Q: What is the target, and which site is in question?

A: It is the G domain of FeoB, the ferrous iron transporter of Campylobacter jejuni. The site is a mostly helical surface with adjoining loops. All structures and binding effects here are computed predictions, not experimental measurements.

Q: The target sequence is: KIKIALVGQPNVGKSLLINALCKANMKVGNFSGVTIEKASAKTFYKNYEFEVIDLPGTYSLDGYSEEEKITRHFLNQNDYDVIVNVLDATNLERNLILSAELLSLNKKMLLALNMCDEAKKEGIELDTSILSQEFQSQVVEISAKTKENLELLLQKIIILFES

The starting binder, a 71-residue miniprotein, is: SEERREIALRMMRIGIRAVQILAKRGEISEEDERRVRELKREFMEYYNRGDPREEEALERLLEFAKEVLRQ

Modelled complex:
């Protein structure tokens, strides 16, 4: 069983990604002591069960909103195996500060560049090798909307988990 | 400590580069970009001298860059 913390800014497509990976097998509740929605779901790939936890969208880990506090608190615990940082490929530069802050947690992490179908349509070219080097992390281009590379994402998560 | 400092410097480089790119695209004001450059200059002065104020200067730079990028 692999527990995945999905982290990203608001509106990067985290919930759509959970639906695409888990085929609408989602459970919804609240984080303890607050009314902020906690969504999680399970999926299976090869010999692994994945539990995907959709953390509140946040712009940074050191902010003062309830969403940021909940996300920071959860990520500082050990109740997950890997971080999947979901980024919007059409607006990558604004997403990267959160990605850099996640490095300070010293946890297993990969970067999922979502909306790559839309980025291609807009003529945005992504240099994933530079990004991978900057963050010392695997980078996977995906589209939750078209389901592009979602199986590859799961494969990379297994590799990260076993590393 | 050395590890945390290296991460903070990496965050600084990423944040400054993002601000420069967005300012070139007209998505961040010239005034905000100028302020980021001023904060970077102040940090680099302290850093190059080994001044203990470098840590606070880096924090000010990162907080402002994050605010600018959040808009």
């Amino acid at each position: 069983k692999i527990k995945i913390a999905l982290v990203g800014q608001p509106n990067v497509g985290k919930s759509l990604l959970i639906n695409a990976l888990c085929k609408a097998n989602m459970k919804v509740g609240n984080f303890s002591g607050v009314t902020i929605e906690k969504a999680s779901a399970k999926t299976f790939y090869k010999n692994y069960e994945f539990e995907v936890i959709d953390l509140p969208g946040t712009y940074s880990l050191d902010g003062y909103s309830e969403e940021e506090k909940i996300t920071r608190h959860f990520l500082n615990q050990n109740d997950y195996d890997v971080i999947v940082n979901v980024l919007d490929a059409t607006n990558l530069e604004r997403n990267l500060i959160l990605s850099a802050e996640l490095l300070s947690l010293n946890k297993k992490m990969l970067l999922a560049l979502n909306m790559c179908d839309e980025a291609k349509k807009e003529g945005i070219e992504l240099d994933t090798s530079i990004l991978s080097q900057e963050f010392q992390s695997q980078v996977v281009e995906i589209s939750a909307k078209t389901k592009e590379n979602l199986e590859l994402l799961l494969q990379k998560i297994i590799i990260l988990f076993e590393s | 400590s050395e590890e945390r400092r290296e991460i903070a410097l990496r965050m600084m480089r990423i944040g400054i580069r993002a601000v420069q790119i967005l300012a070139k695209r007209g998505e961040i004001s010239e005034e905000d970009e100028r302020r980021v450059r001023e904060l970077k200059r102040e940090f680099m002065e302290y850093y190059n001298r080994g001044d203990p104020r470098e840590e606070e200067a880096l924090e000010r730079l990162l907080e402002f860059a994050k605010e600018v990028l959040r808009q």

Taking that as the working design, would the binder mutations Ile21→Thr + Glu67→Ala leave binding unaffected?

A: Yes, predicted binding is essentially unaffected, and they are not kept. Helix 1 gains a small polar group and helix 3 loses a charge, but neither this design nor the start has a reliable placement on the target.

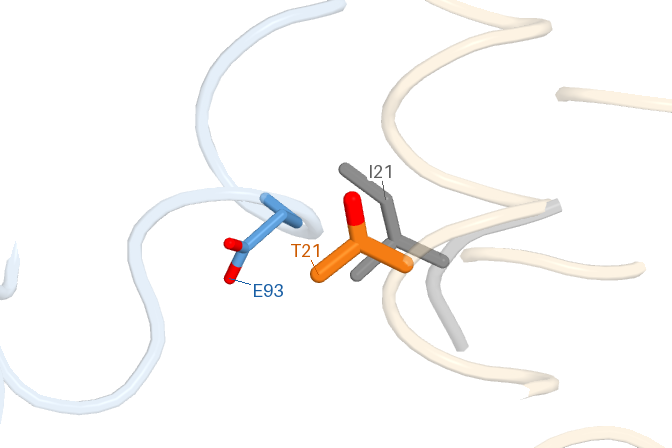
Ile21→Thr is shown with target Glu93, with the old side chain gray, the new one orange and the target blue. Each close-up shows one of several predicted models, with close polar atoms joined by dashes; the text counts only contacts that most of the models share.

Q: Is Met11→Tyr + Gln71→Tyr favourable or unfavourable?

A: Unfavourable, by prediction. Aromatic rings enter helix 1 and the binder's tail, but the docking remains too uncertain to explain the decline.

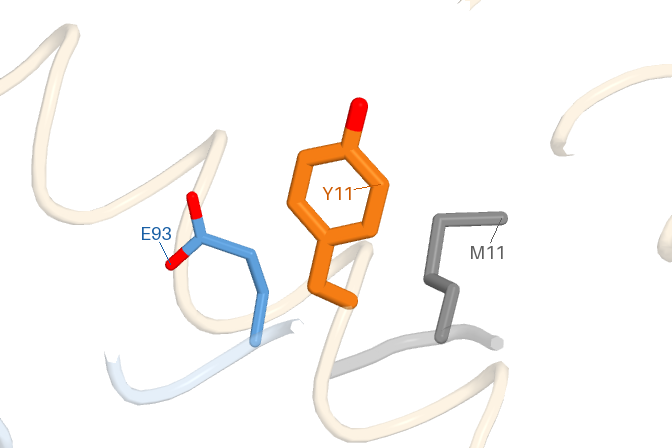
Met11→Tyr appears with target Glu93, the old binder overlaid on the new pose.

Q: Is Leu22→Asp + Ile28→Trp worse at binding than the working design?

A: Yes, it is predicted to be worse. A charge in helix 1 and a bulkier residue in the following loop might disturb the fold, though no dependable contacts support an explanation.

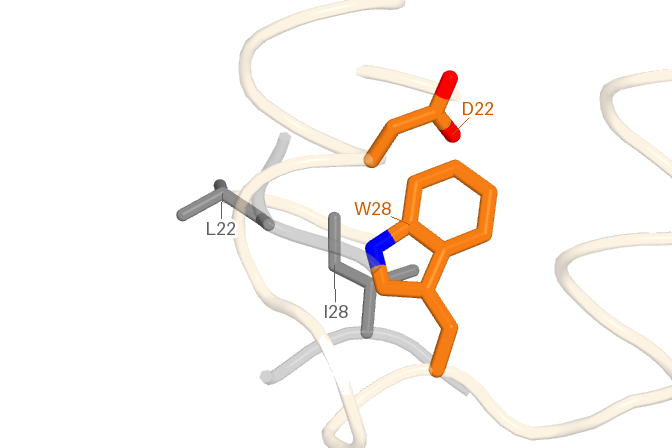
Leu22→Asp + Ile28→Trp is shown with the old binder overlaid on the new pose.

Q: How would binding shift with Ile7→Ser + Arg10→Asn?

A: It is not expected to shift, so the start stays. Both helix 1 side chains become small, neutral and polar, and the binder's position remains unresolved.

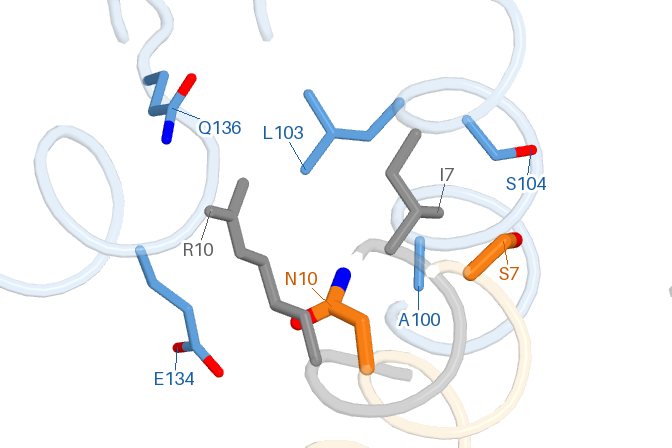
Ile7→Ser + Arg10→Asn appears with target Ala100, Leu103, Ser104, Glu134 and Gln136.

Q: After Glu27→Tyr + Lys66→Asn, does binding go down?

A: Yes, computed binding goes down. The first loop and helix 3 each lose a charge, with no trustworthy interface to show why that matters.

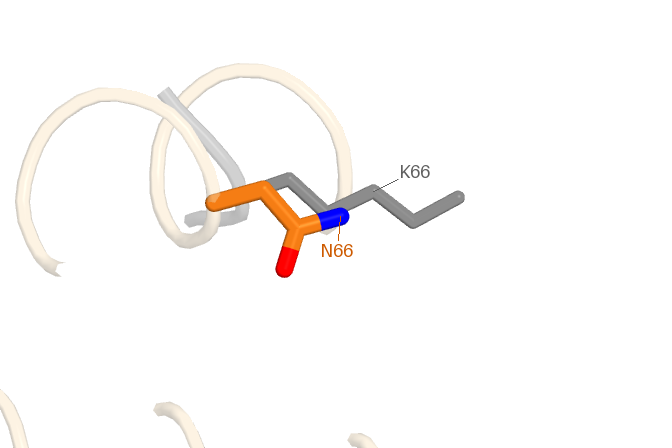
Lys66→Asn is shown with the old binder overlaid on the new pose.

Q: Does Leu22→Glu + Glu27→Tyr bind less well than the working design?

A: Yes, less well in the prediction. Both an acid at binder position 22 and Tyr27 again accompany a decline, but neither is tested alone, and the pose is uncertain.

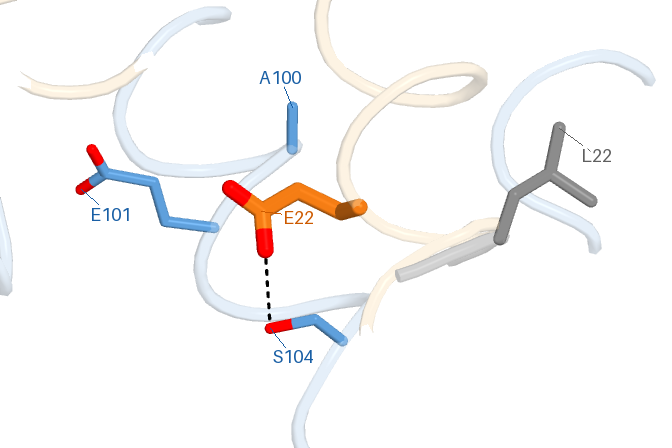
Leu22→Glu appears with target Ala100, Glu101 and Ser104, the old binder overlaid on the new pose.

Q: Is it true that Arg17→Lys + Glu27→Met would leave binding unaffected?

A: No, modelled binding drops. Helix 1 keeps its charge while the loop loses one. Every design replacing binder Glu27 fares worse, suggesting that this acid helps, though there are no reliable contacts to confirm it.

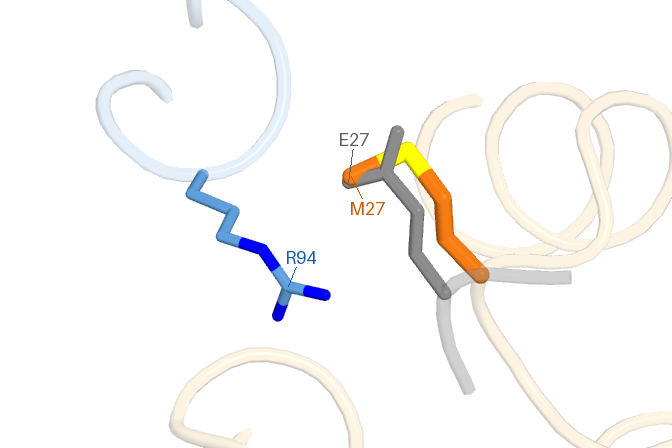
Glu27→Met appears with target Arg94.

Q: Is Lys66→His + Val68→Asp favourable or unfavourable?

A: It is predicted to be unfavourable, so the start remains the working design. Aspartate suits helices poorly and might unsettle helix 3, but the docking is too doubtful to tell.

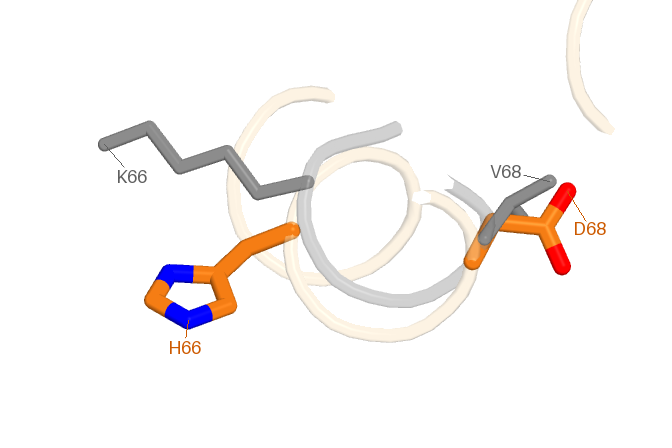
Lys66→His + Val68→Asp is shown with the old binder overlaid on the new pose.

Q: Is Met11→Gln + Glu63→Arg worse at binding than the working design?

A: No, it is predicted to be far better, and it becomes the working design. The binder now takes a well-defined position. In helix 1, Gln11 rests against target Ala100 and hydrogen-bonds to that residue's backbone and to target Ser104. An amide can both donate and accept hydrogen bonds, so it plausibly suits this spot better than methionine. Arg63 in helix 3 makes no persistent contact, but the mutations come together, so neither earns sole credit.

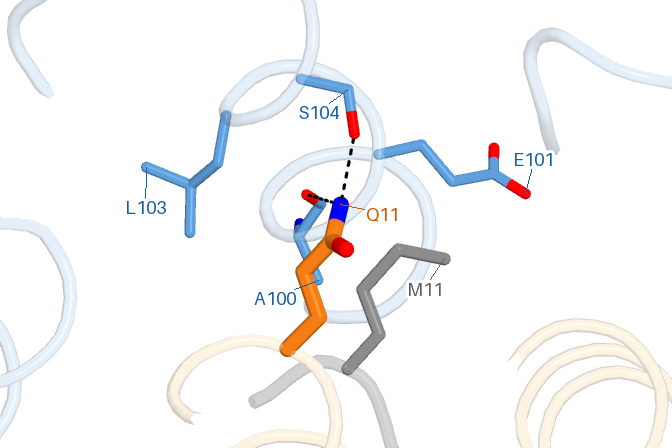
Met11→Gln appears with target Ala100, Glu101, Leu103 and Ser104.

Q: How would binding shift if that design took on Glu45→Arg + Lys66→Arg?

A: It is expected to weaken greatly, so neither is kept. Lys66 in helix 3 lies against target Ser60 and Ile97 and forms a salt bridge with target Asp62. Arg66 keeps the latter two and also pairs with target Glu101. Position 45 in helix 2 has no lasting contact either way. Elsewhere, binder Ile14 and Arg70 lose target Ala100 and Tyr59 respectively, while new contacts form with target Ser104 and Arg94. These mixed changes do not explain so large a fall.

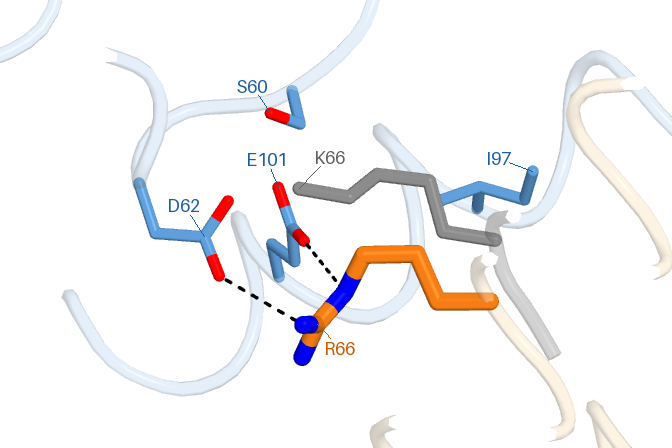
Lys66→Arg appears with target Ser60, Asp62, Ile97 and Glu101.

Q: After Lys66→Arg + Arg70→Ser, does binding go down?

A: Yes, predicted binding goes down sharply, and the binder can no longer be placed reliably. Arg70 in helix 3 rests on target Tyr59 in the working design. Serine may be too short to replace it, although its effect is not isolated.

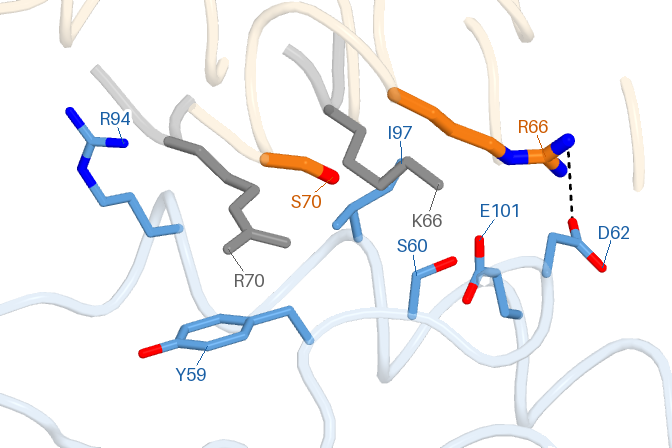
Lys66→Arg + Arg70→Ser appears with target Tyr59, Ser60, Asp62, Arg94, Ile97 and Glu101.

Q: Does Glu3→Gln + Arg17→Asp bind less well than the working design?

A: Yes, less well as modelled. In helix 1, Gln3 preserves the hydrogen bond to target Asn106. Arg17 touches target Ile130, whereas Asp17 puts a negative charge near target Glu134, which also loses its salt bridge to binder Arg13. Repulsion is a plausible cause, despite added packing between binder Leu69 and target Arg94.

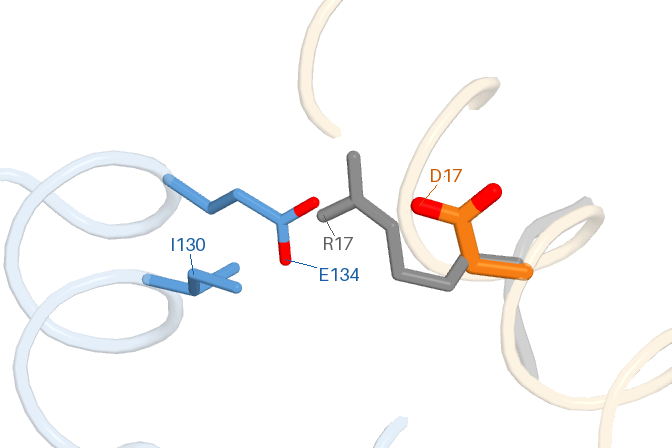
Arg17→Asp appears with target Ile130 and Glu134.

Q: Is it true that Arg10→Tyr + Leu69→Glu would leave binding unaffected?

A: No, computed binding drops steeply, and the pose becomes uncertain. In the working design, Arg10 in helix 1 touches target Gln136, while Leu69 in helix 3 meets target Ile97 and makes a backbone hydrogen bond with target Arg94. A charge against hydrophobic Ile97 is probably costly, but the tyrosine could contribute too.

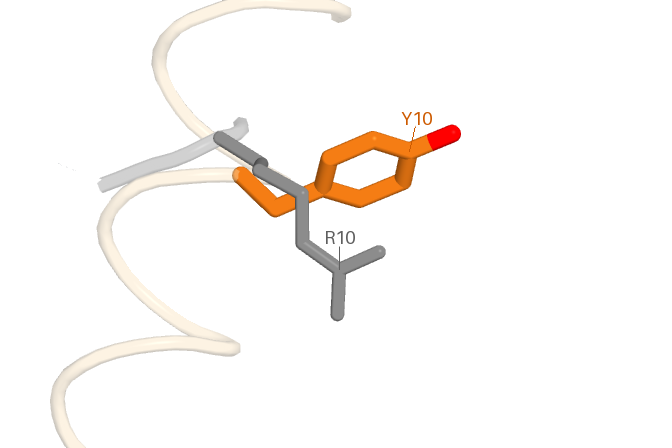
Arg10→Tyr is shown with the old binder overlaid on the new pose.

Q: Is Arg17→Tyr + Glu59→Lys favourable or unfavourable?

A: Favourable in the prediction, and both carry forward. Where Arg17 touches only target Ile130, Tyr17 nestles against target Leu96, Ile130 and Leu131 and hydrogen-bonds to the backbone of target Asp127. Its ring seems suited to this hydrophobic patch. Nearby packing rearranges, and binder Glu27 loses a salt bridge to target Arg94. Lys59 in helix 3, like the glutamate before it, has no stable contact, though its charge could matter.

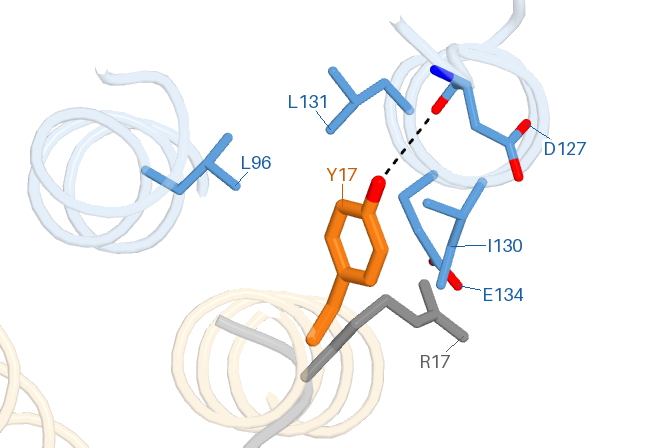
Arg17→Tyr appears with target Leu96, Asp127, Ile130, Leu131 and Glu134.

Q: How would binding shift with Glu30→Arg + Lys66→Arg?

A: It is predicted to strengthen slightly, and both are kept. Arg66 retains lysine's packing against target Ser60 and Ile97 and its salt bridge to target Glu101, but loses the Ser60 hydrogen bond and Asp62 bridge. Binder Tyr17 loses its hydrogen bond too, and position 30 in helix 2 has no consistent partner before or after. The contacts leave this small gain unexplained.

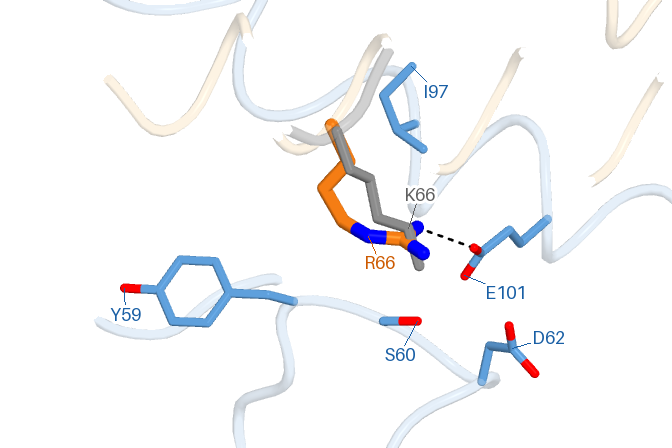
Lys66→Arg appears with target Tyr59, Ser60, Asp62, Ile97 and Glu101.

Q: Which design is best overall?

A: The one carrying Met11→Gln + Arg17→Tyr + Glu30→Arg + Glu59→Lys + Glu63→Arg + Lys66→Arg, which has a confidently modelled interface and is predicted to bind far better than the start. Its sequence is: SEERREIALRQMRIGIYAVQILAKRGEISREDERRVRELKREFMEYYNRGDPREEEALKRLLRFAREVLRQ

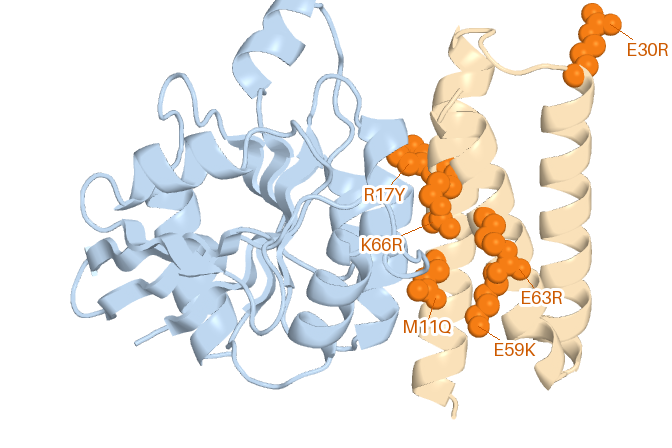
The whole complex shows the target in pale blue and the binder in pale orange, with mutated side chains as orange spheres.

Q: What does this target want from a binder?

A: The predictions favour a hydrophobic centre supplied by helices 1 and 3. Binder Ile14, Tyr17 and Ala18 cover target Leu96, with the ring reaching target Ile130. Binder Leu62 and Leu69 cover target Ile97, and binder Ile7 meets target Leu103. Alongside, an amide at binder position 11 hydrogen-bonds to target Ala100 and Ser104.

Around that centre, they favour positive side chains: binder Arg13, Arg25, Arg63 and Arg66 pair with target Glu134, Glu93, Asp62 and Glu101 respectively. Added arginine is no guarantee, since Arg66 appears in both large losses and a slight gain. They argue against acids at binder positions 17 and 69, and perhaps against shortening Arg70, though each warning rests on paired mutations.